# An antibody Fv against a bacterial DUF559 protein

One phenylalanine stands apart on this bacterial DUF559 domain-containing protein: it is the only residue of the binding site that lies on a strand. The rest belong to helices near either end of the chain and to a loop following the first helix.

Target sequence: MSALATRFLSLWKVAGGPELVAEHAFHPTRKWRFDFACKAARCAIELDGGAFLQFGGRHGRGMGMVKDCEKYRAAADLGWRIWRFTTKCITTEAVAMTAQSFRMAIKERKK

Starting Fv: VH: EVQLLESGGGLEQPGGSLRLSCVVSGFIENILQLNWVRQAPGKGLEWVAIIYVGTEEIYHADSVKGRFTISRDDSKNTLFLQMNNLRAEDTAVYYCTTGSVDTSASLFDFWGQGTLVTVSS VL: DIVMTQSPLSLPVSPGEPASISCRSTQSLKYIIINALDWYLQKPGQSPQLLIYLASNRASGVPDRFSGSGSGTYFTLKISRVEAEDFGVYYCVQFLTRSPTFGQGTKLEIK

This is the structural model for those sequences.
């Protein structure tokens, strides 16, 4: 399992983030999955360690971008909020702010 | 580096109250949680309470729930432990602790010197 | 609360000998791909110091004679050759839940 996922999950635990499940299927008919999800919050985490390599300007990675756009539109239509992280984005501050957002979303949904 | 300095320990009677303080200094920008951990004389470590900074959630050990309350002041530089209805079993050195600010996933990497609470008749 | 049980509680050893300490939990400590288990050493007269995080990673400055292993409910700390500065009390701690708990400690002492 990637070092990116390990770094994210360790910071999430130390920040007191809500419980996450891995590889969460969110769509009734498509095989799409979020890397991590908090179902109570209807919030998800997408780790994109290869985003730079995947979307390199000279390599023609348009099919990957097209598939990601479909996935994220479908997630939005189903009411999911998605936070994306790359290697450089996984910081103490970013993870703590995201954990707070997930907690607030749980509170909002309990009303 | 984070520095932690506890104060407020002392001698109390069962049923009495004490308030412990911990002044937090150094690189405090990335603190994710703060804890109280205690160690009875000759015994092991026991976690007492935690406050998570980002979510503001608070948890207490079952042994102190309803009697002890962890809190922070508005400046967020001072951690408190309000100890009510003290029992002899609460006699211990009380440590203020926090984890590292890197990716080590540690809750208890920085420790103060501790403050002694003694509860006896 | 999750109960952490260490074995042995006292471990007499001569300098130069190996040592092995175990820690069991009443619930799995696996959180997706990480094990929420750390090891600490408290030397005589000192505050505890972190040795191993996430079951198997050495903290900064910890010599490579220390190693951690295990997953789920059973974890081991090993010292390949005990040195004079290694004597003291070793604790495991779980942070899978938001109410962390320590093992009762293992005293490593001169035989």
């Amino acid at each position: 399992m990637s070092a990116l996922a390990t770094r994210f999950l360790s910071l999430w635990k130390v920040a007191g983030g809500p419980e996450l499940v891995a590889e969460h299927a969110f769509h009734p008919t498509r095989k799409w999955r979020f890397d991590f999800a908090c179902k109570a919050a209807r919030c998800a985490i997408e780790l994109d360690g290869g985003a730079f390599l995947q979307f390199g300007g000279r390599h023609g990675r348009g099919m990957g971008m097209v598939k990601d756009c479909e996935k994220y539109r479908a997630a939005a239509d189903l009411g999911w909020r998605i936070w994306r992280f790359t290697t450089k984005c996984i910081t103490t501050e970013a993870v703590a702010m995201t954990a707070q957002s997930f907690r607030m979303a749980i509170k909002e949904r309990k009303k | 580096e984070v520095q932690l300095l506890e104060s407020g320990g002392g001698l109390e009677q069962p049923g009495g109250s004490l308030r412990l303080s911990c002044v937090v200094s150094g690189f405090i920008e990335n603190i994710l949680q703060l804890n109280w951990v205690r160690q009875a004389p000759g015994k092991g470590l026991e976690w007492v309470a935690i406050i998570y900074v980002g979510t503001e959630e608070i948890y207490h050990a079952d042994s102190v729930k309803g009697r002890f309350t962890i809190s922070r002041d508005d400046s967020k530089n001072t951690l408190f432990l309000q100890m009510n209805n003290l029992r002899a079993e609460d006699t211990a050195v009380y440590y203020c602790t926090t984890g590292s600010v890197d990716t080590s996933a540690s809750l208890f990497d920085f420790w103060g010197q501790g403050t002694l609470v003694t509860v006896s008749s | 609360d999750i109960v952490m049980t260490q074995s042995p509680l006292s471990l007499p050893v001569s300098p130069g000998e190996p040592a092995s300490i175990s820690c069991r939990s009443t619930q799995s400590l696996k959180y997706i791909i990480i094990n929420a288990l750390d090891w600490y050493l408290q030397k005589p007269g000192q505050s505890p110091q972190l040795l191993i995080y996430l079951a198997s990673n050495r903290a900064s400055g910890v010599p490579d004679r220390f190693s951690g292993s295990g997953s789920g409910t059973y974890f081991t700390l090993k010292i390949s050759r005990v040195e004079a500065e290694d004597f003291g009390v070793y604790y495991c701690v779980q942070f899978l839940t938001r109410s962390p708990t320590f093992g009762q400690g293992t005293k490593l002492e001169i035989k």

All structures and outcomes here are computed predictions, and none comes from an assay. H: and L: mark the binder's heavy and light chains, each numbered sequentially, and unprefixed residues are the target's. Each design is made from and compared with the incumbent, the best design so far.

## The light-chain loops and their heavy-chain partners

What follows from mutating H:alanine 105 to proline and L:isoleucine 32 to glycine?

Result: The design comes out far behind in the prediction. Originally, H:Ala105 rests on Ser10, and L:Ile32 fits against Leu9, Leu20, Ala22 and Phe36. The mutant cannot be placed reliably on the target. Glycine offers that hydrophobic patch no side chain, a plausible cause, though the mutations are not separated here.

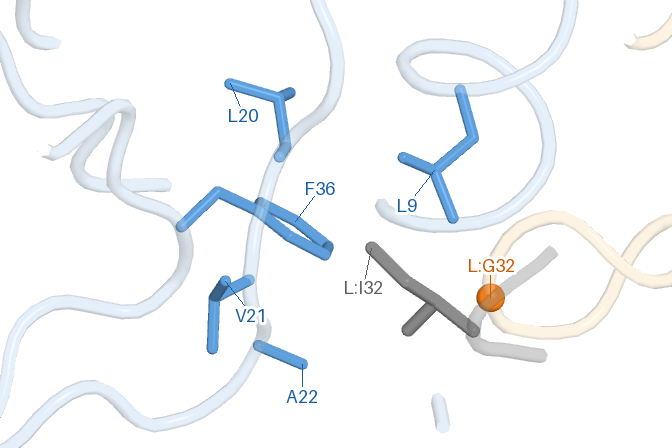
L:isoleucine 32 to glycine near Leu9, Leu20, Ala22 and Phe36, with the old side chain gray, the new one orange and target residues blue. Throughout, dashed lines are the polar contacts of just the one model drawn; the discussion ignores those that don't recur across predictions.

What does H:glutamate 57 to glutamine do?

Result: In the prediction, it comes out far behind. The glutamate, in CDR-H2, lies against Arg103 and forms a salt bridge, whereas glutamine makes only a hydrogen bond. Contacts with Thr92 and Met1 also disappear elsewhere. The two side chains are similar in size, so the charge probably matters.

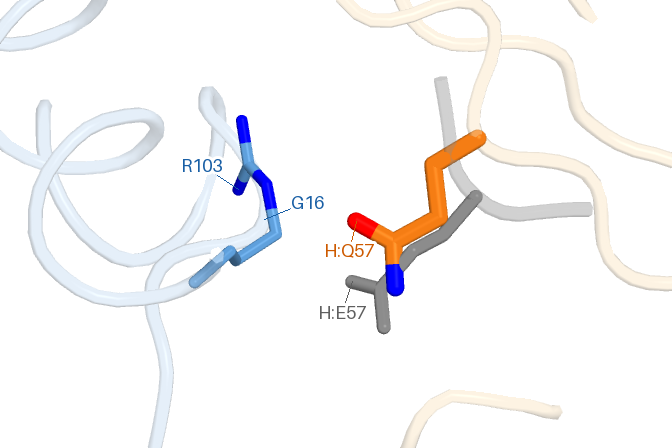
H:glutamate 57 to glutamine, with Gly16 and Arg103.

How does L:isoleucine 32 to asparagine fare?

Result: This design comes out far behind in the prediction, with no dependable binding geometry. Asparagine puts a polar amide where isoleucine meets Leu9, Leu20, Ala22 and Phe36. This single mutation suggests that the patch needs a hydrophobic partner in CDR-L1.

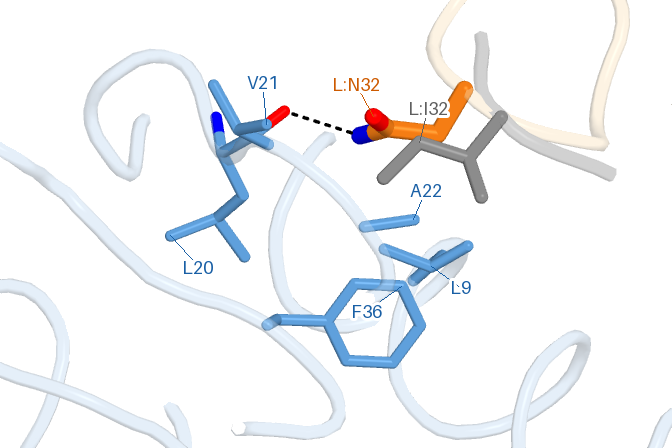
L:isoleucine 32 to asparagine, with Leu9, Leu20, Ala22 and Phe36.

What happens with L:phenylalanine 95 to alanine?

Result: The prediction has it coming out far behind. The CDR-L3 ring lies against Lys13, whose long carbon chain suits an aromatic neighbour. Alanine probably leaves a gap, and the modelled complex becomes uncertain.

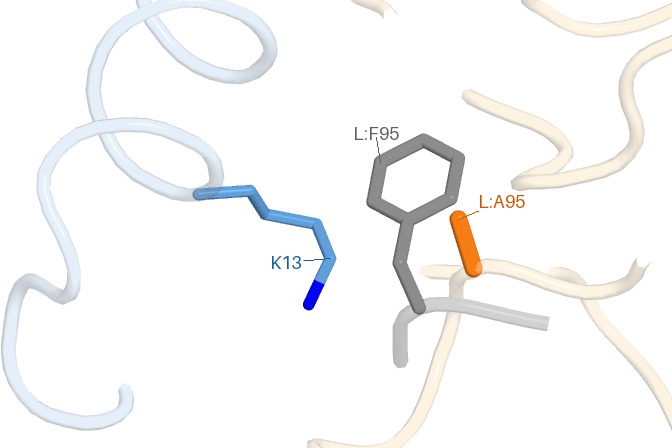
L:phenylalanine 95 to alanine, with Lys13.

What about H:tyrosine 52 to serine with L:leucine 54 to glutamine?

Result: Together they come out far behind in the prediction. The tyrosine covers Ala15 and Gly16, small residues that let a ring approach closely, and the leucine meets Ser10. No trustworthy complex emerges for the mutant. Both mutations give up nonpolar surface, and either could be responsible.

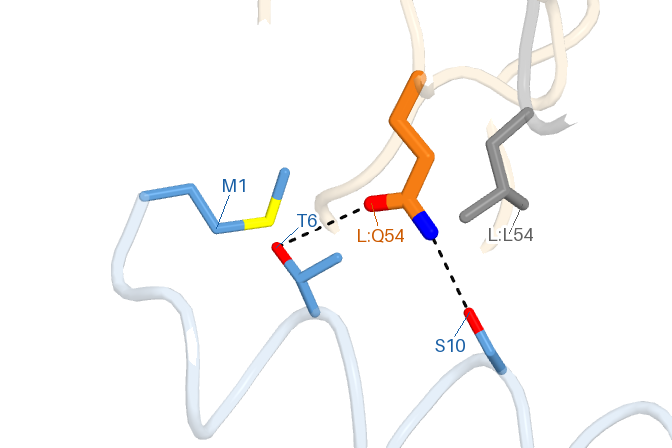
L:leucine 54 to glutamine, with Met1, Thr6 and Ser10.

## CDR-H2 and CDR-L2 against the helices

How does H:threonine 55 to isoleucine compare?

Result: It comes out ahead in the prediction and becomes the incumbent. Threonine only grazes Gly16, Ala99, Gln100 and Arg103, while isoleucine settles against them. Replacing the hydroxyl with an ethyl group keeps the branched shape and probably fills spare room.

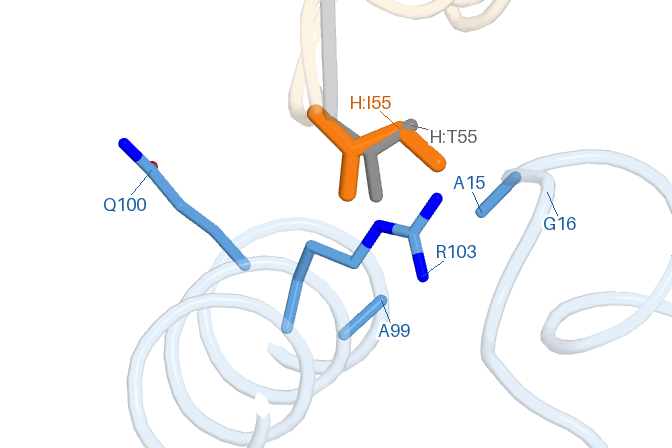
H:threonine 55 to isoleucine, with Gly16, Ala99, Gln100 and Arg103.

What is the effect of L:leucine 54 to valine?

Result: Valine comes out behind in the prediction. This CDR-L2 position trades its contact with Ser10 for one with Thr6. CDR-L1 gains contacts with Phe36 and Met1, but H:Leu32 loses Ala15, and H:Tyr52 loses Ala15 and Gly16. The shorter side chain may let the Fv shift at the heavy chain's expense.

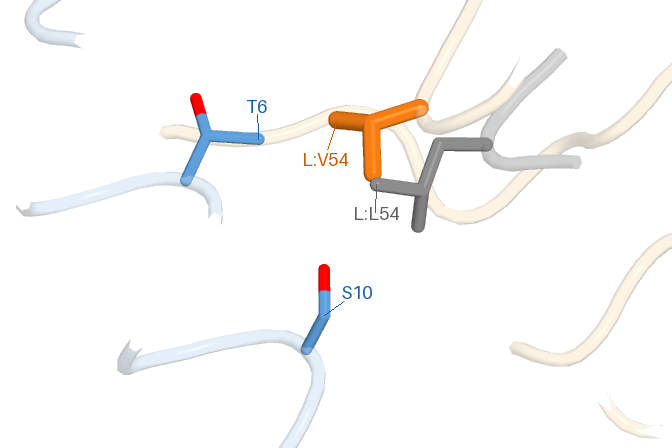
L:leucine 54 to valine, with Thr6 and Ser10.

## Around Val14

Where do H:leucine 32 to isoleucine and H:valine 101 to aspartate leave the design?

Result: It comes out behind the incumbent in the prediction. H:Ile32 keeps leucine's contacts with Val14, Ala15 and Thr92 and adds Ala96. H:Asp101, like valine, only brushes Thr92, although H:Asp102 gains a hydrogen bond to that residue's backbone. Meanwhile H:Ile55 loses Gly16 and Ala99, and L:Phe95 loses Val14. These losses may outweigh the gains, but neither mutation can be singled out.

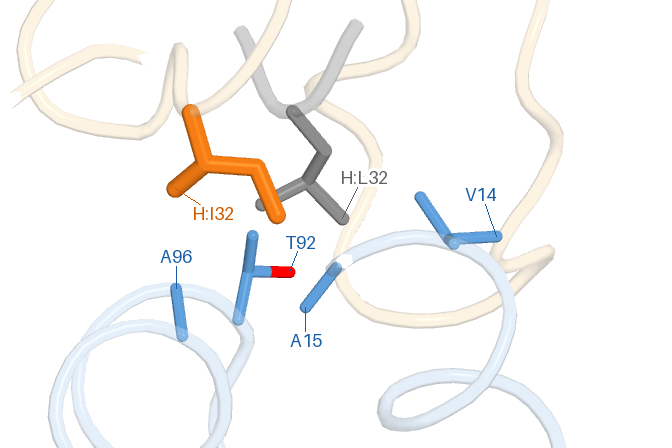
H:leucine 32 to isoleucine, with Val14, Ala15, Thr92 and Ala96.

What comes of H:glutamine 33 to tryptophan?

Result: The mutant comes out behind in the prediction. Glutamine scarcely reaches Val14, whereas tryptophan presses on Val14, Ala15 and Thr92. However, H:Leu32 loses Val14 and Ala15, and H:Ile55 loses Gly16. The large ring seems to displace its CDR-H1 neighbour from surface that is already covered.

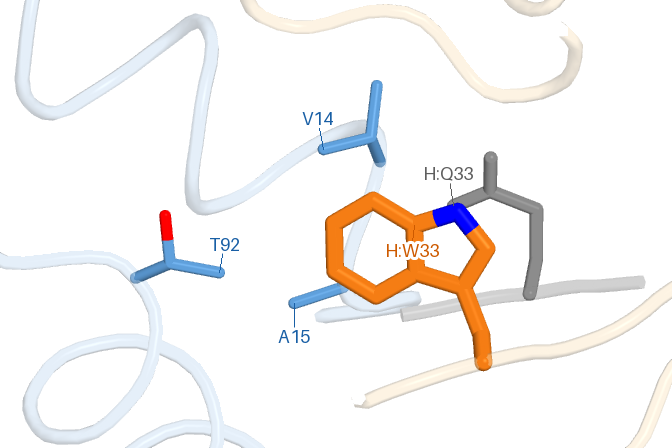
H:glutamine 33 to tryptophan, with Val14, Ala15 and Thr92.

How do H:tyrosine 59 to leucine and H:serine 106 to arginine perform?

Result: In the prediction, this pair comes out far behind. Position H:59 loses its faint contact with Arg103, and H:Arg106 stays as marginal to Val14 as serine. H:Gln33 and H:Ala105 gain packing on the first helix, while H:Ile55 loses Gly16 and Ala99 and L:Ile33 loses Thr6. The mutated residues' own contacts do not explain so large a drop.

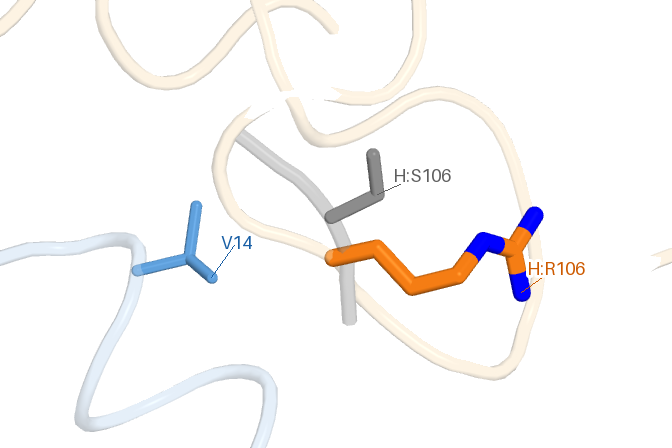
H:serine 106 to arginine, with Val14.

What happens when H:threonine 103 to serine accompanies H:alanine 105 to proline?

Result: The design comes out ahead in the prediction, and both mutations join the incumbent. H:Ser103, like threonine, just skims Arg7. Proline extends alanine's contact with Ser10 to Leu11 and Val14, and its ring may also stiffen CDR-H3. New hydrogen bonds link H:Gln33 to the Val14 backbone and the H:Val101 backbone to Arg7, although some packing on Gln100, Thr6 and Ser10 is lost elsewhere.

The credit cannot be divided. Still, proline is tolerated here, which points to L:Gly32 as the likelier problem in the first design.

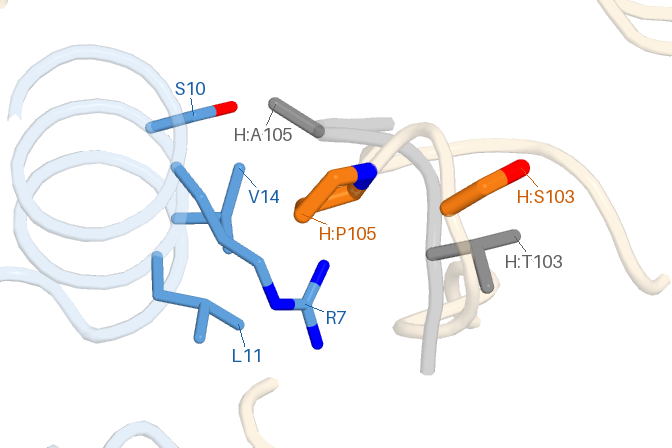
H:alanine 105 to proline and H:threonine 103 to serine, with Arg7, Ser10, Leu11 and Val14.

## The faces of the two helices

What do H:asparagine 30 to serine and H:glycine 54 to tyrosine bring?

Result: The combination comes out ahead in the prediction and is carried forward. H:Ser30 gives up asparagine's hydrogen bond to Thr92 and hardly touches it. Where glycine only grazes Ala96 and Gln100, H:Tyr54 lies on Ala96 and Met97, and its backbone hydrogen-bonds to Gln100. L:Ile33 also picks up Ser2. Covering nonpolar helix surface may help, though neither mutation is tested alone.

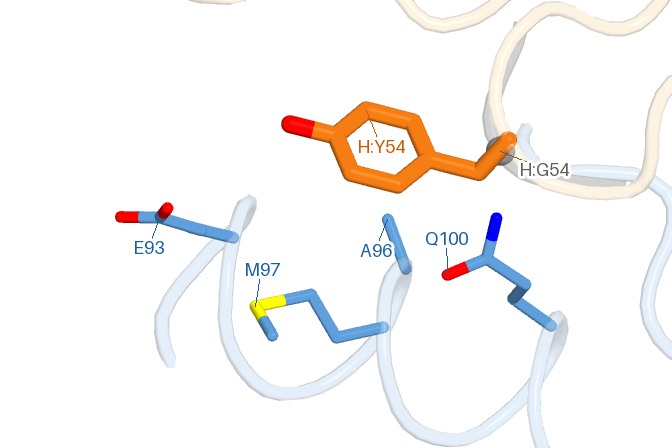
H:glycine 54 to tyrosine, with Glu93, Ala96, Met97 and Gln100.

How does the design respond to H:tyrosine 52 to asparagine and L:isoleucine 34 to lysine?

Result: It comes out far behind in the prediction, without a credible docking arrangement. The ring over Ala15 and Gly16 is gone, and a charged side chain replaces the isoleucine against Thr6 and Leu9. Either change could be costly. Both designs that replace H:Tyr52 fare badly, but each carries another mutation.

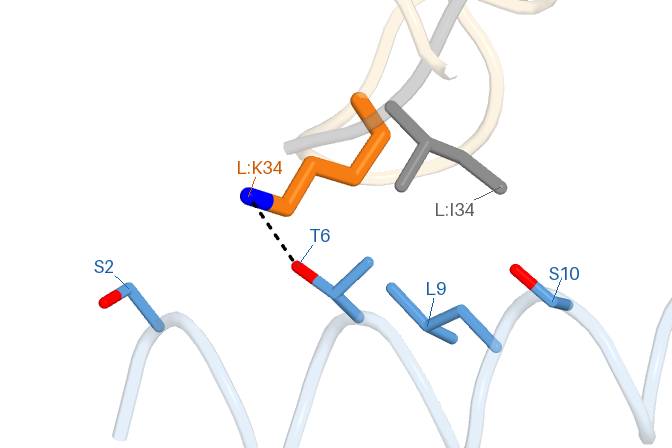
L:isoleucine 34 to lysine, with Ser2, Thr6, Leu9 and Ser10.

What is the outcome of H:leucine 32 to valine with H:tyrosine 54 to leucine?

Result: These come out behind in the prediction. H:Val32 keeps Val14 and Ala15 but exchanges Thr92 for Ala96. H:Leu54 retains tyrosine's contacts, including the backbone hydrogen bond. H:Gln33 gains packing on Val14, but H:Pro105 and L:Phe95 lose theirs, and the H:Val101 bond to Arg7 disappears. The smaller side chains may subtly reseat the Fv, with their separate effects unknown.

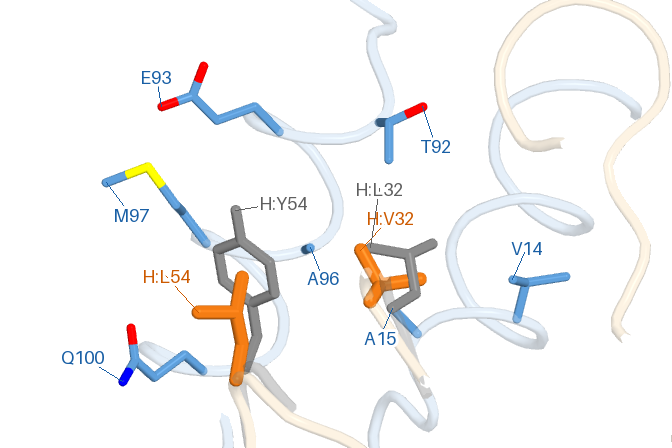
H:leucine 32 to valine and H:tyrosine 54 to leucine, with Val14, Ala15, Thr92, Ala96, Met97 and Gln100.

## The assembled interface

The best design carries H:Ser30, H:Tyr54, H:Ile55, H:Ser103 and H:Pro105, with the light chain unchanged. It comes out far ahead of the start in the prediction, and its interface is modelled with confidence.

Final Fv: VH: EVQLLESGGGLEQPGGSLRLSCVVSGFIESILQLNWVRQAPGKGLEWVAIIYVYIEEIYHADSVKGRFTISRDDSKNTLFLQMNNLRAEDTAVYYCTTGSVDSSPSLFDFWGQGTLVTVSS VL: DIVMTQSPLSLPVSPGEPASISCRSTQSLKYIIINALDWYLQKPGQSPQLLIYLASNRASGVPDRFSGSGSGTYFTLKISRVEAEDFGVYYCVQFLTRSPTFGQGTKLEIK

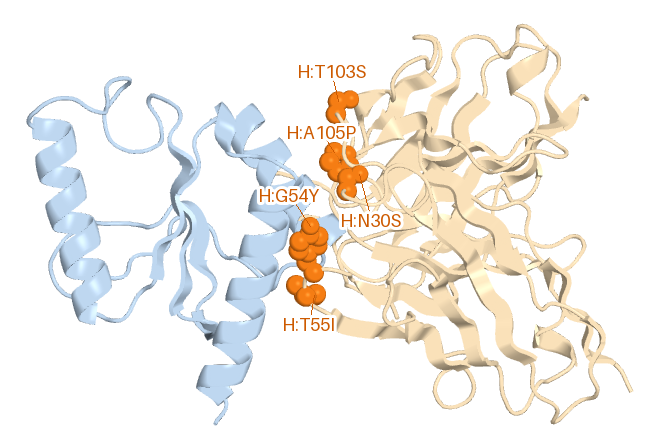
The final complex, with the target pale blue, the binder pale orange and side chains that differ from the start as orange spheres.

## What this target wants

Single mutations give the clearest guidance. The predictions favor a hydrophobic side chain at L:32 for the Leu9, Leu20, Ala22 and Phe36 patch, a large ring at L:95 against Lys13, and a negative charge at H:57 for Arg103. They also prefer isoleucine at H:55 beside Gly16 and Ala99, and leucine over valine at L:54.

Paired mutations give more tentative support to tyrosine at H:52 over Ala15 and Gly16, tyrosine at H:54 on Ala96 and Met97, and isoleucine at L:34 by Leu9. The same holds for H:Leu32 and H:Pro105 around Val14.

The predictions disfavor shrinking the nonpolar anchors, making them polar, neutralizing H:Glu57 or crowding H:33 with tryptophan. Judge each new contact together with whatever its neighbours lose.